Designing a minibinder against a Chloroflexota activator of HSP90 ATPase

The target is the activator of HSP90 ATPase from Chloroflexota, possibly a single domain of it: MIPPAFDGTTRLTVQRTFPAARERVFRAWTQREALIQWFRPEGKGIIISKLEVQVGGSFCFDLADGSDTLVGTYLEIVRPEKLVFTWSSAATNNKETVVTVEFSEHGLVTQVVLTHERFSNKAMRSLHQAGWLSLLDQLDNSYLHHS

The starting design is a 73-residue minibinder: MKTFIAKVGGYSEKEDKELILTFKITLDENGNPTAKPLNKLKTKEERKIAEELAKKIIRQERKAYKEARKRLQ

Predicted starting complex, target first:
């Protein structure tokens, strides 16, 4: 089978396997108390002014230093295995992008595959890829490792 | 022994394209992982991308399994 290929300037995919049950990993992405602990873009904390985890619901995360605001709308939620939401911020030039997060449990661990697409250019995509890899490290090391 | 399938993306710098690779991942009873691509990989670049992704997958699976087992104690 030949691998499918996508325009690499507008799309990224990252993967991480976590030492936790799928339900716990899913809750880390959907609960305010969890997000505040692990979701720290560029090491910055967030202030959650809105988090409505339902199809059509919105989220709004202000970076604590005031440098950006991350907003989006949930397009699909299949608990505990899939989230799809829009994503816009100053880092996307306020253009709407789409994030898909898929959670797969196997044995004692959960794999997360995150796809982020509709970036305007390669630099924007590369910035977000570095950002997501750092955030998934924080989820693993600073939140899910602590029981 | 547990076996599962995972799709992951690898980036081709040469072609500015993201390749979606499918891996067969196995974990033996001691948590020792292997990761093999199921795709037909026809170019040197595709094989290099798959090799780098497999190493990353193996490292992550081993670390996660060790940590998960510690919690059961």
């Amino acid at each position: 089978m030949i691998p499918p290929a996508f325009d690499g300037t507008t799309r990224l995919t990252v993967q991480r396997t976590f030492p936790a049950a799928r339900e716990r990993v899913f809750r880390a992405w959907t609960q305010r108390e969890a997000l505040i602990q692990w979701f720290r873009p560029e090491g910055k904390g967030i202030i959650i002014s809105k988090l409505e985890v339902q199809v059509g619901g919105s989220f709004c995360f202000d970076l604590a230093d005031g440098s950006d605001t991350l907003v989006g709308t949930y397009l699909e939620i299949v608990r505990p295995e899939k989230l799809v939401f829009t994503w816009s911020s100053a880092a996307t030039n306020n253009k709407e992008t789409v994030v898909t997060v898929e959670f797969s449990e196997h044995g004692l661990v959960t794999q997360v595959v995150l796809t982020h697409e509709r970036f305007s250019n390669k630099a924007m995509r590369s910035l977000h890829q570095a950002g997501w890899l750092s955030l998934l490290d924080q989820l693993d090391n600073s939140y899910l490792h602590h029981s | 022994m547990k076996t599962f399938i995972a799709k992951v993306g690898g980036y081709s710098e040469k072609e500015d394209k993201e390749l979606i690779l499918t891996f067969k991942i196995t974990l033996d009873e001691n948590g020792n992982p292997t990761a093999k691509p199921l795709n037909k990989l026809k170019t040197k670049e595709e094989r290099k991308i798959a090799e780098e992704l497999a190493k990353k997958i193996i490292r992550q699976e081993r670390k996660a399994y060790k940590e998960a087992r510690k919690r059961l104690q």

Every structure and outcome here is a computed prediction, and nothing has been measured in the lab.

Trial 1 makes F4Y+Y65W in the starting design. F4, on the binder's first strand, rests against target H106, and Y65, on its helix, against target L108. The modelled interface improves, and this becomes the running best. Y4 keeps the histidine contact, while W65 spreads across target H106, G107, L108 and V109. The broader indole probably covers this loop better, although the two mutations are not separated.

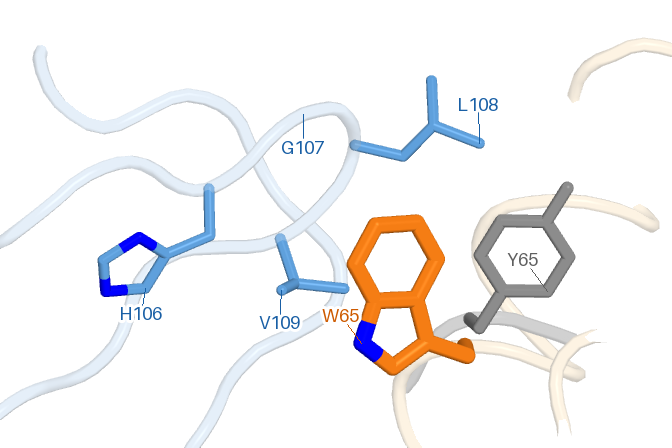
Y65W beside target H106, G107, L108 and V109, with the old side chain gray, the new one orange and target residues blue. Only one of the repeated predictions is pictured each time, with dashes for its possible hydrogen bonds; some don't hold up in repeat predictions, and the text doesn't count them.

Trial 2 is Y4F+E18A+A64V. Y4 touches target H106, and helix residue A64 touches target T17. E18, on the second strand, hydrogen bonds to the target backbone, including L12 and T13, and forms a salt bridge with target R125. Predicted affinity is far lower. F4 and V64 both reach more of the target, but A18 holds no lasting contact. Losing the carboxylate is a plausible cause, though crowding by valine could contribute.

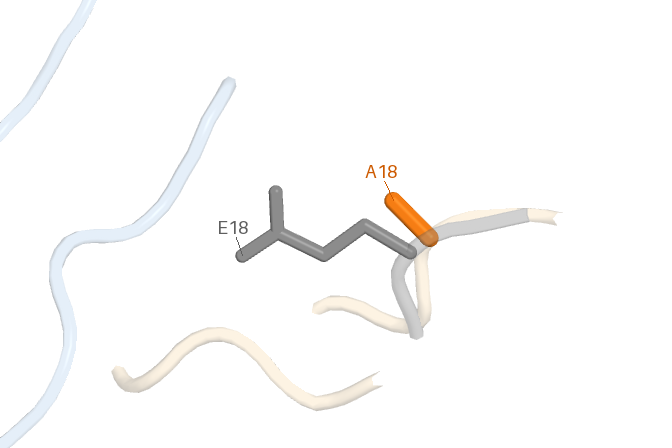
E18A, with the old binder laid onto the new pose and no target residue near enough to draw.

Trial 3, Y4F+E18D+W65Y, again alters the residues on target H106 and R125, along with the tryptophan over the target's 106–109 loop. The variant is predicted to bind much worse, and no reliable pose emerges. Aspartate keeps the charge but may fall short of glutamate's partners, while tyrosine offers the loop less surface.

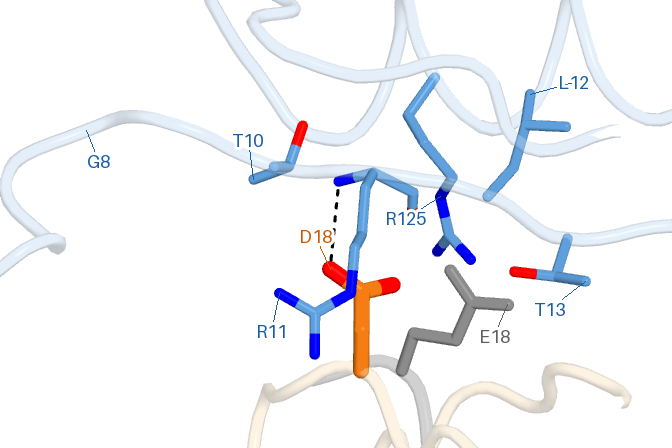
E18D with target G8, T10, R11, L12, T13 and R125.

Trial 4 tries I25A+K56W. I25, on the second strand, only grazes target Q111, and helix residue K56 has no consistent partner. The modelled interface deteriorates sharply, leaving the binder's placement uncertain. Such sparse contacts do not explain the loss; perhaps trimming the isoleucine disturbs the binder's own packing.

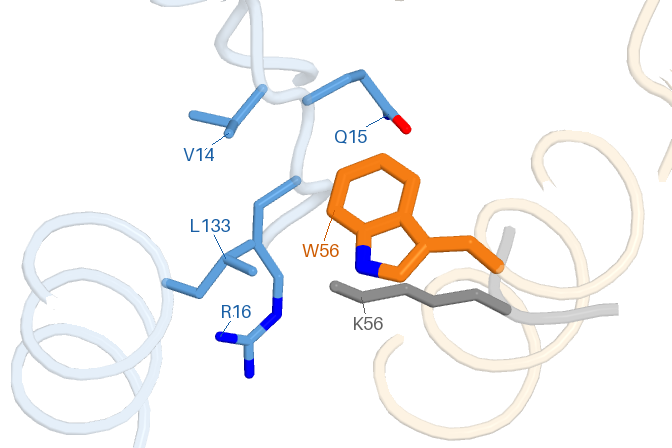
K56W with target V14, Q15, R16 and L133.

Trial 5 is G10V, at a first-strand position with no stable target contact. It is predicted to strengthen binding and is carried forward. V10 merely brushes target R125, so the contacts hardly account for the gain. Valine favors strand geometry much more than glycine does, and may steady this segment.

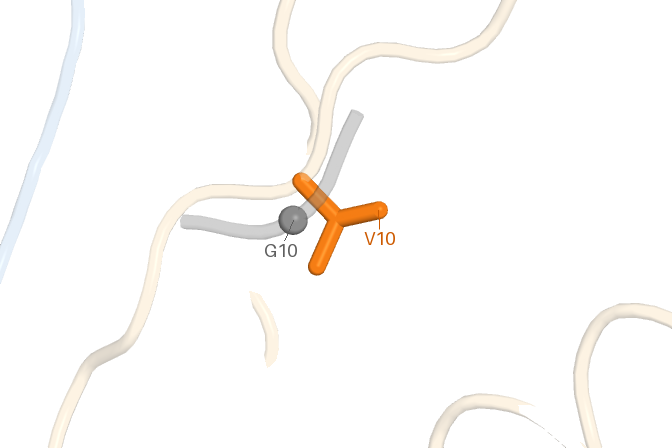
G10V, with no target residue near enough to draw.

Trial 6 combines Y11W+A64S. Y11, on the first strand, lies against target K122, and A64 against target T17. Predicted affinity drops steeply, and the pose is no longer well defined. Either the larger ring or the added hydroxyl could be responsible.

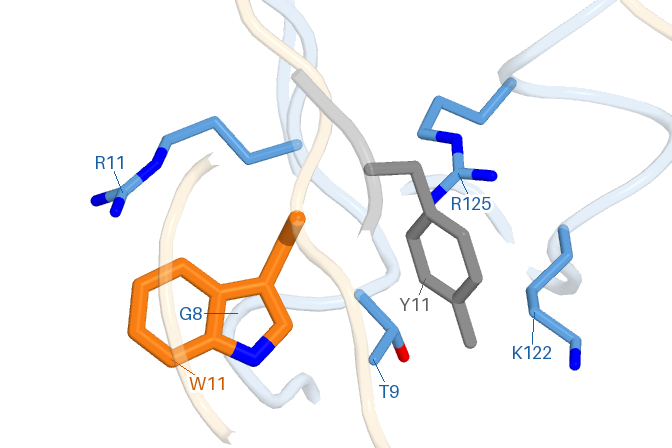
Y11W with target G8, T9, R11, K122 and R125.

Trial 7 makes K63Q+A68R in the helix. K63 pairs with target D140 and hydrogen bonds to N141, despite sitting near the target's positive R16. A68 nestles against target P19 and L108. The pair is predicted to weaken binding greatly, with no dependable pose. Glutamine cannot form the salt bridge, and a long, charged arginine seems ill suited to a snug nonpolar site.

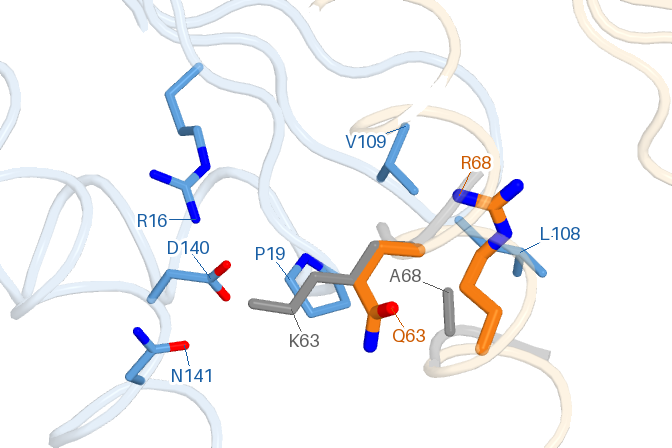
K63Q+A68R, laid onto the earlier design's pose, with target R16, P19, L108, V109, D140 and N141.

Trial 8 takes A64S alone, changing the methyl that meets target T17. The design is predicted to bind far worse and finds no convincing pose. Serine is therefore enough to explain trial 6. Its hydroxyl may be costly to bury, and it supports a helix less well than alanine.

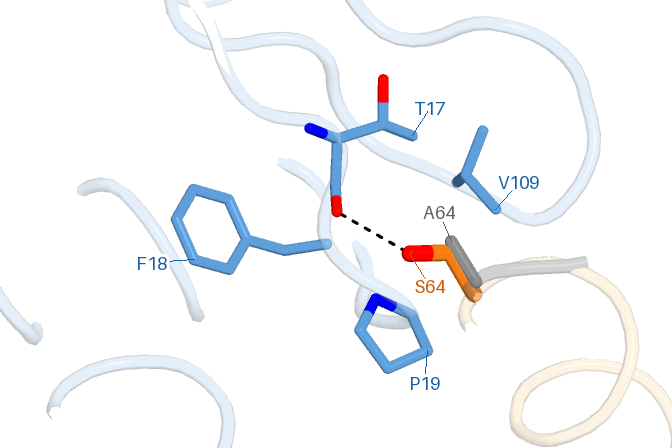
A64S with target T17, F18, P19 and V109.

Trial 9 is K2I+Y11W+A64S. K2, in the binder's N-terminal loop, skims target H106 and G107, while Y11 and A64 meet target K122 and T17. Predicted affinity is essentially unchanged, so the running best stays. W11 contacts target T10, K122 and R125, and S64 hydrogen bonds to target T17, which may offset the cost of burial. Only K2I distinguishes this from trial 6, yet I2 skims the same residues as lysine did, so its own contacts leave the recovery unexplained.

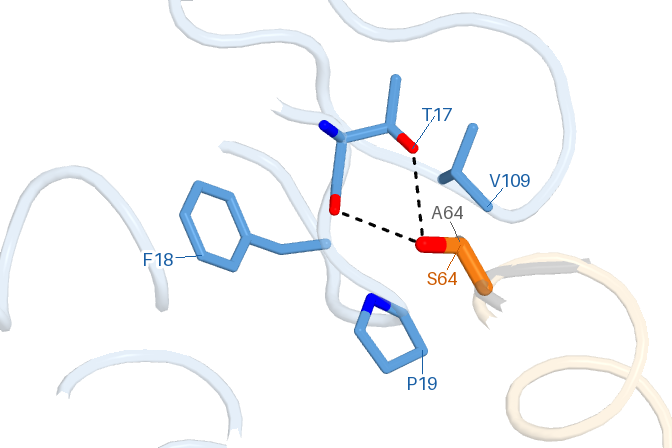
A64S with target T17, F18, P19 and V109.

Trial 10 brings E18H+W65M+A68F, replacing the partner of target R125, the ring over the target's 106–109 loop and the methyl against target P19 and L108. The modelled interface deteriorates severely, and the binder cannot be placed with confidence. Histidine lacks the negative charge, methionine lacks the flat face and phenylalanine may not fit, but their shares are unknown.

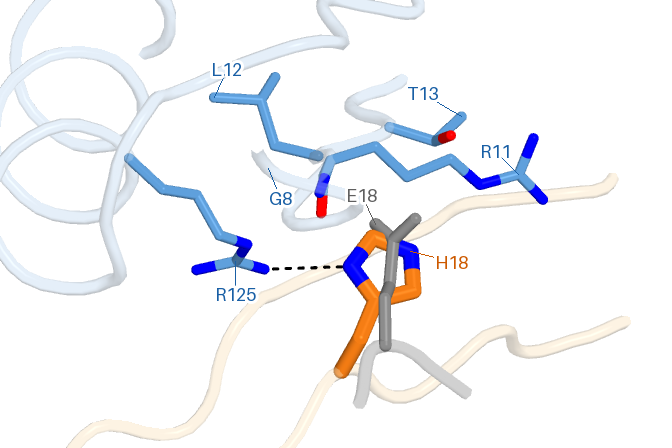
E18H with target G8, R11, L12, T13 and R125.

Trial 11 is I5Q+W65M. I5, on the first strand, hydrogen bonds through its backbone to target Q111, and W65 covers the target's 106–109 loop. Binding is predicted to be much weaker. Q5 hardly reaches Q111, M65 retains only V109, and binder K63 loses target D140 and N141. Reduced coverage of the loop is a likely contributor, though I5Q may add to the damage.

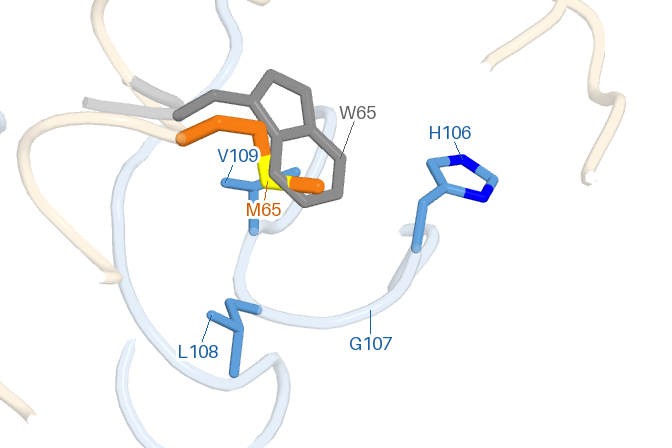
W65M with target H106, G107, L108 and V109.

Trial 12 introduces K7L+K63L+A68L. K7, on the first strand, lightly touches target T13 and Q15; K63 engages target D140 and N141; and A68 sits on target P19 and L108. Predicted affinity is much lower, with no trustworthy pose. As in trial 7, removing the charge at 63 comes together with enlarging 68, so either could be the cause.

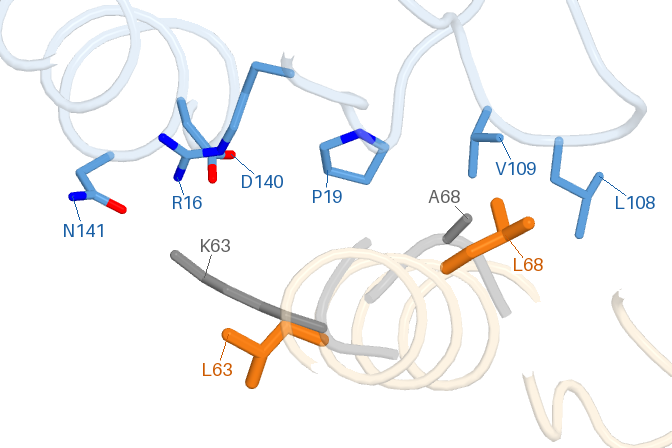
K63L+A68L, laid onto the earlier design's pose, with target R16, P19, L108, V109, D140 and N141.

Trial 13 makes I5V+D16S+E61L. I5 makes its backbone bond to target Q111, second-strand D16 forms a salt bridge with target K122, and helix residue E61 hydrogen bonds to target Q15 and T17. The variant is predicted to bind far worse and has no settled pose. Serine gives up the charge and leucine the side-chain hydrogen bonds, which together may be too much to lose.

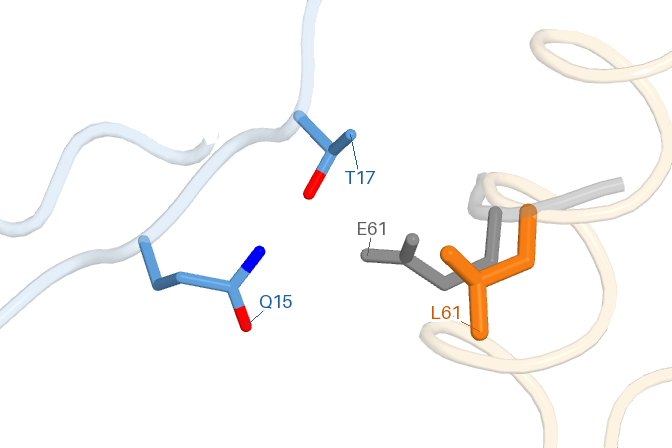
E61L, laid onto the earlier design's pose, with target Q15 and T17.

Trial 14 is Y11W+A54R+K56Q. Y11 rests on target K122; in the helix, A54 has no regular partner and K56 just reaches target L133. The modelled interface improves, and all three mutations join the running best. W11 lies against target T10, K122 and R125, while R54 and Q56 make no lasting target contact. An indole suits the long stems of lysine and arginine, so it is the likeliest contributor, though it is not isolated.

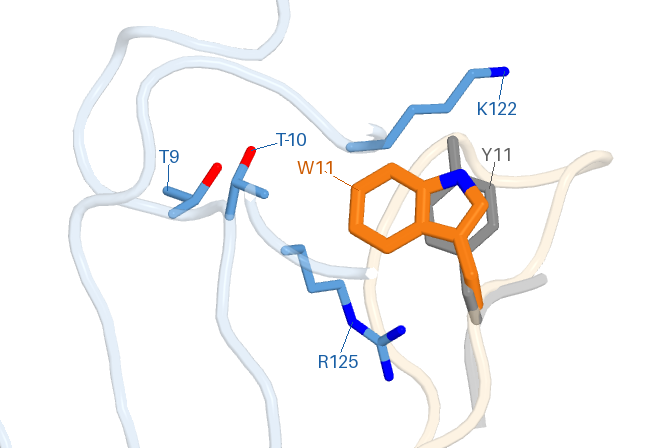
Y11W with target T9, T10, K122 and R125.

Trial 15 tries K2I+A64S, where K2 grazes target G107 and A64 contacts target T17 and F18. Predicted affinity is lower. I2 settles against target H106 and S64 bonds to the T17 backbone, but binder E61 loses its bond to target Q15 and K63 its salt bridge to target D140. Serine may be shifting the helix slightly.

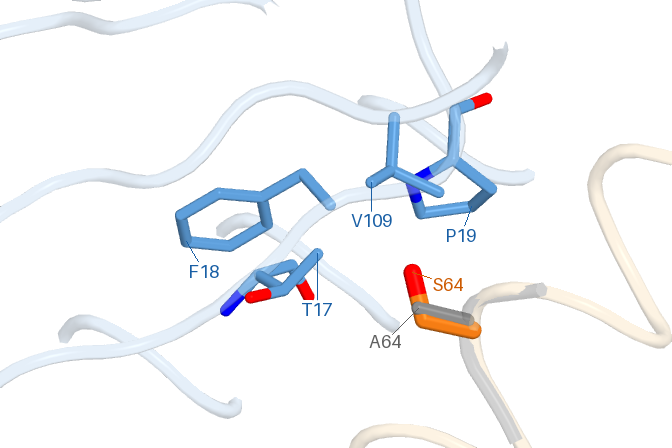
A64S with target T17, F18, P19 and V109.

Trial 16 is I5K, at the position whose backbone bonds to target Q111. Predicted binding stays about the same, and the mutation is not kept. K5 preserves the bond, as might be expected of a contact that does not use the side chain.

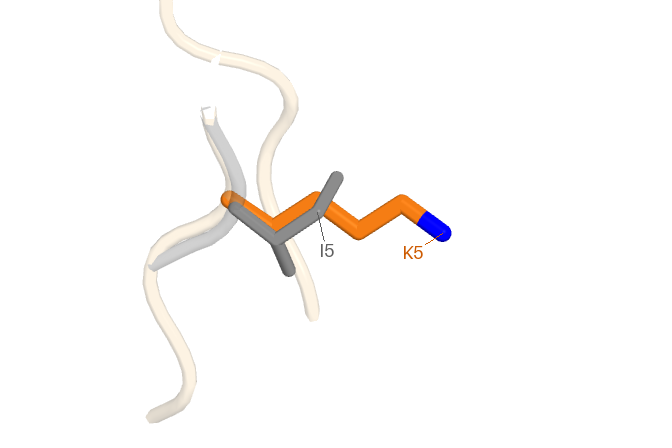
I5K, with no target residue near enough to draw.

Trial 17 makes K2I+E13D+T26I. K2 grazes target G107, loop residue E13 forms a salt bridge with target K122, and second-strand T26 has no persistent target contact. The design is predicted to bind better and becomes the running best. I2 brushes target H106 and G107, D13 keeps the salt bridge, and I26 stays clear of the target. Binder K7 gains a backbone hydrogen bond to target Q15. The small local changes do not explain the gain well; a better-seated sheet is one possibility.

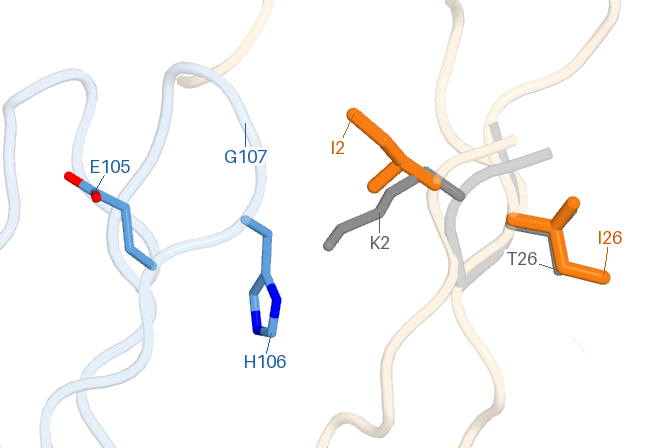
K2I+T26I with target E105, H106 and G107.

That design is the overall best. It carries K2I+F4Y+G10V+Y11W+E13D+A54R+K56Q+T26I+Y65W and is predicted to bind far better than the start, with a confidently modelled interface: MITYIAKVGVWSDKEDKELILTFKIILDENGNPTAKPLNKLKTKEERKIAEELRKQIIRQERKAWKEARKRLQ

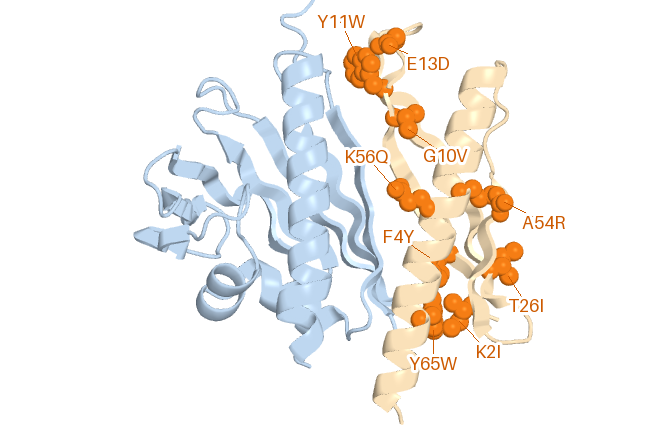
The final complex, with the target pale blue, the binder pale orange and side chains that differ from the start as orange spheres.

For this target, the predictions favor a binder whose first strand offers backbone hydrogen bonds, from positions 5, 7 and 9 to target Q111, Q15 and T13, with valine preferred to glycine at 10. They favor aromatic side chains on the flanks: Y4 on target H106, W65 across target H106, L108 and V109, and W11 against target K122 and R125. Polar partners complete the site, with an acid at 13 for target K122, E18 for target R11, R125 and T13, E61 for target Q15 and T17, and K63 for target D140 and N141.

Where the helix comes close, the predictions favor alanine, at 64 against target T17 and at 68 against target P19 and L108. They argue against serine at 64, the only harmful mutation tested alone, although its cost depends on the surrounding sequence. On evidence from combined mutations only, they also discourage replacing E18, E61 or K63, shrinking W65, or putting a bulky side chain at 68.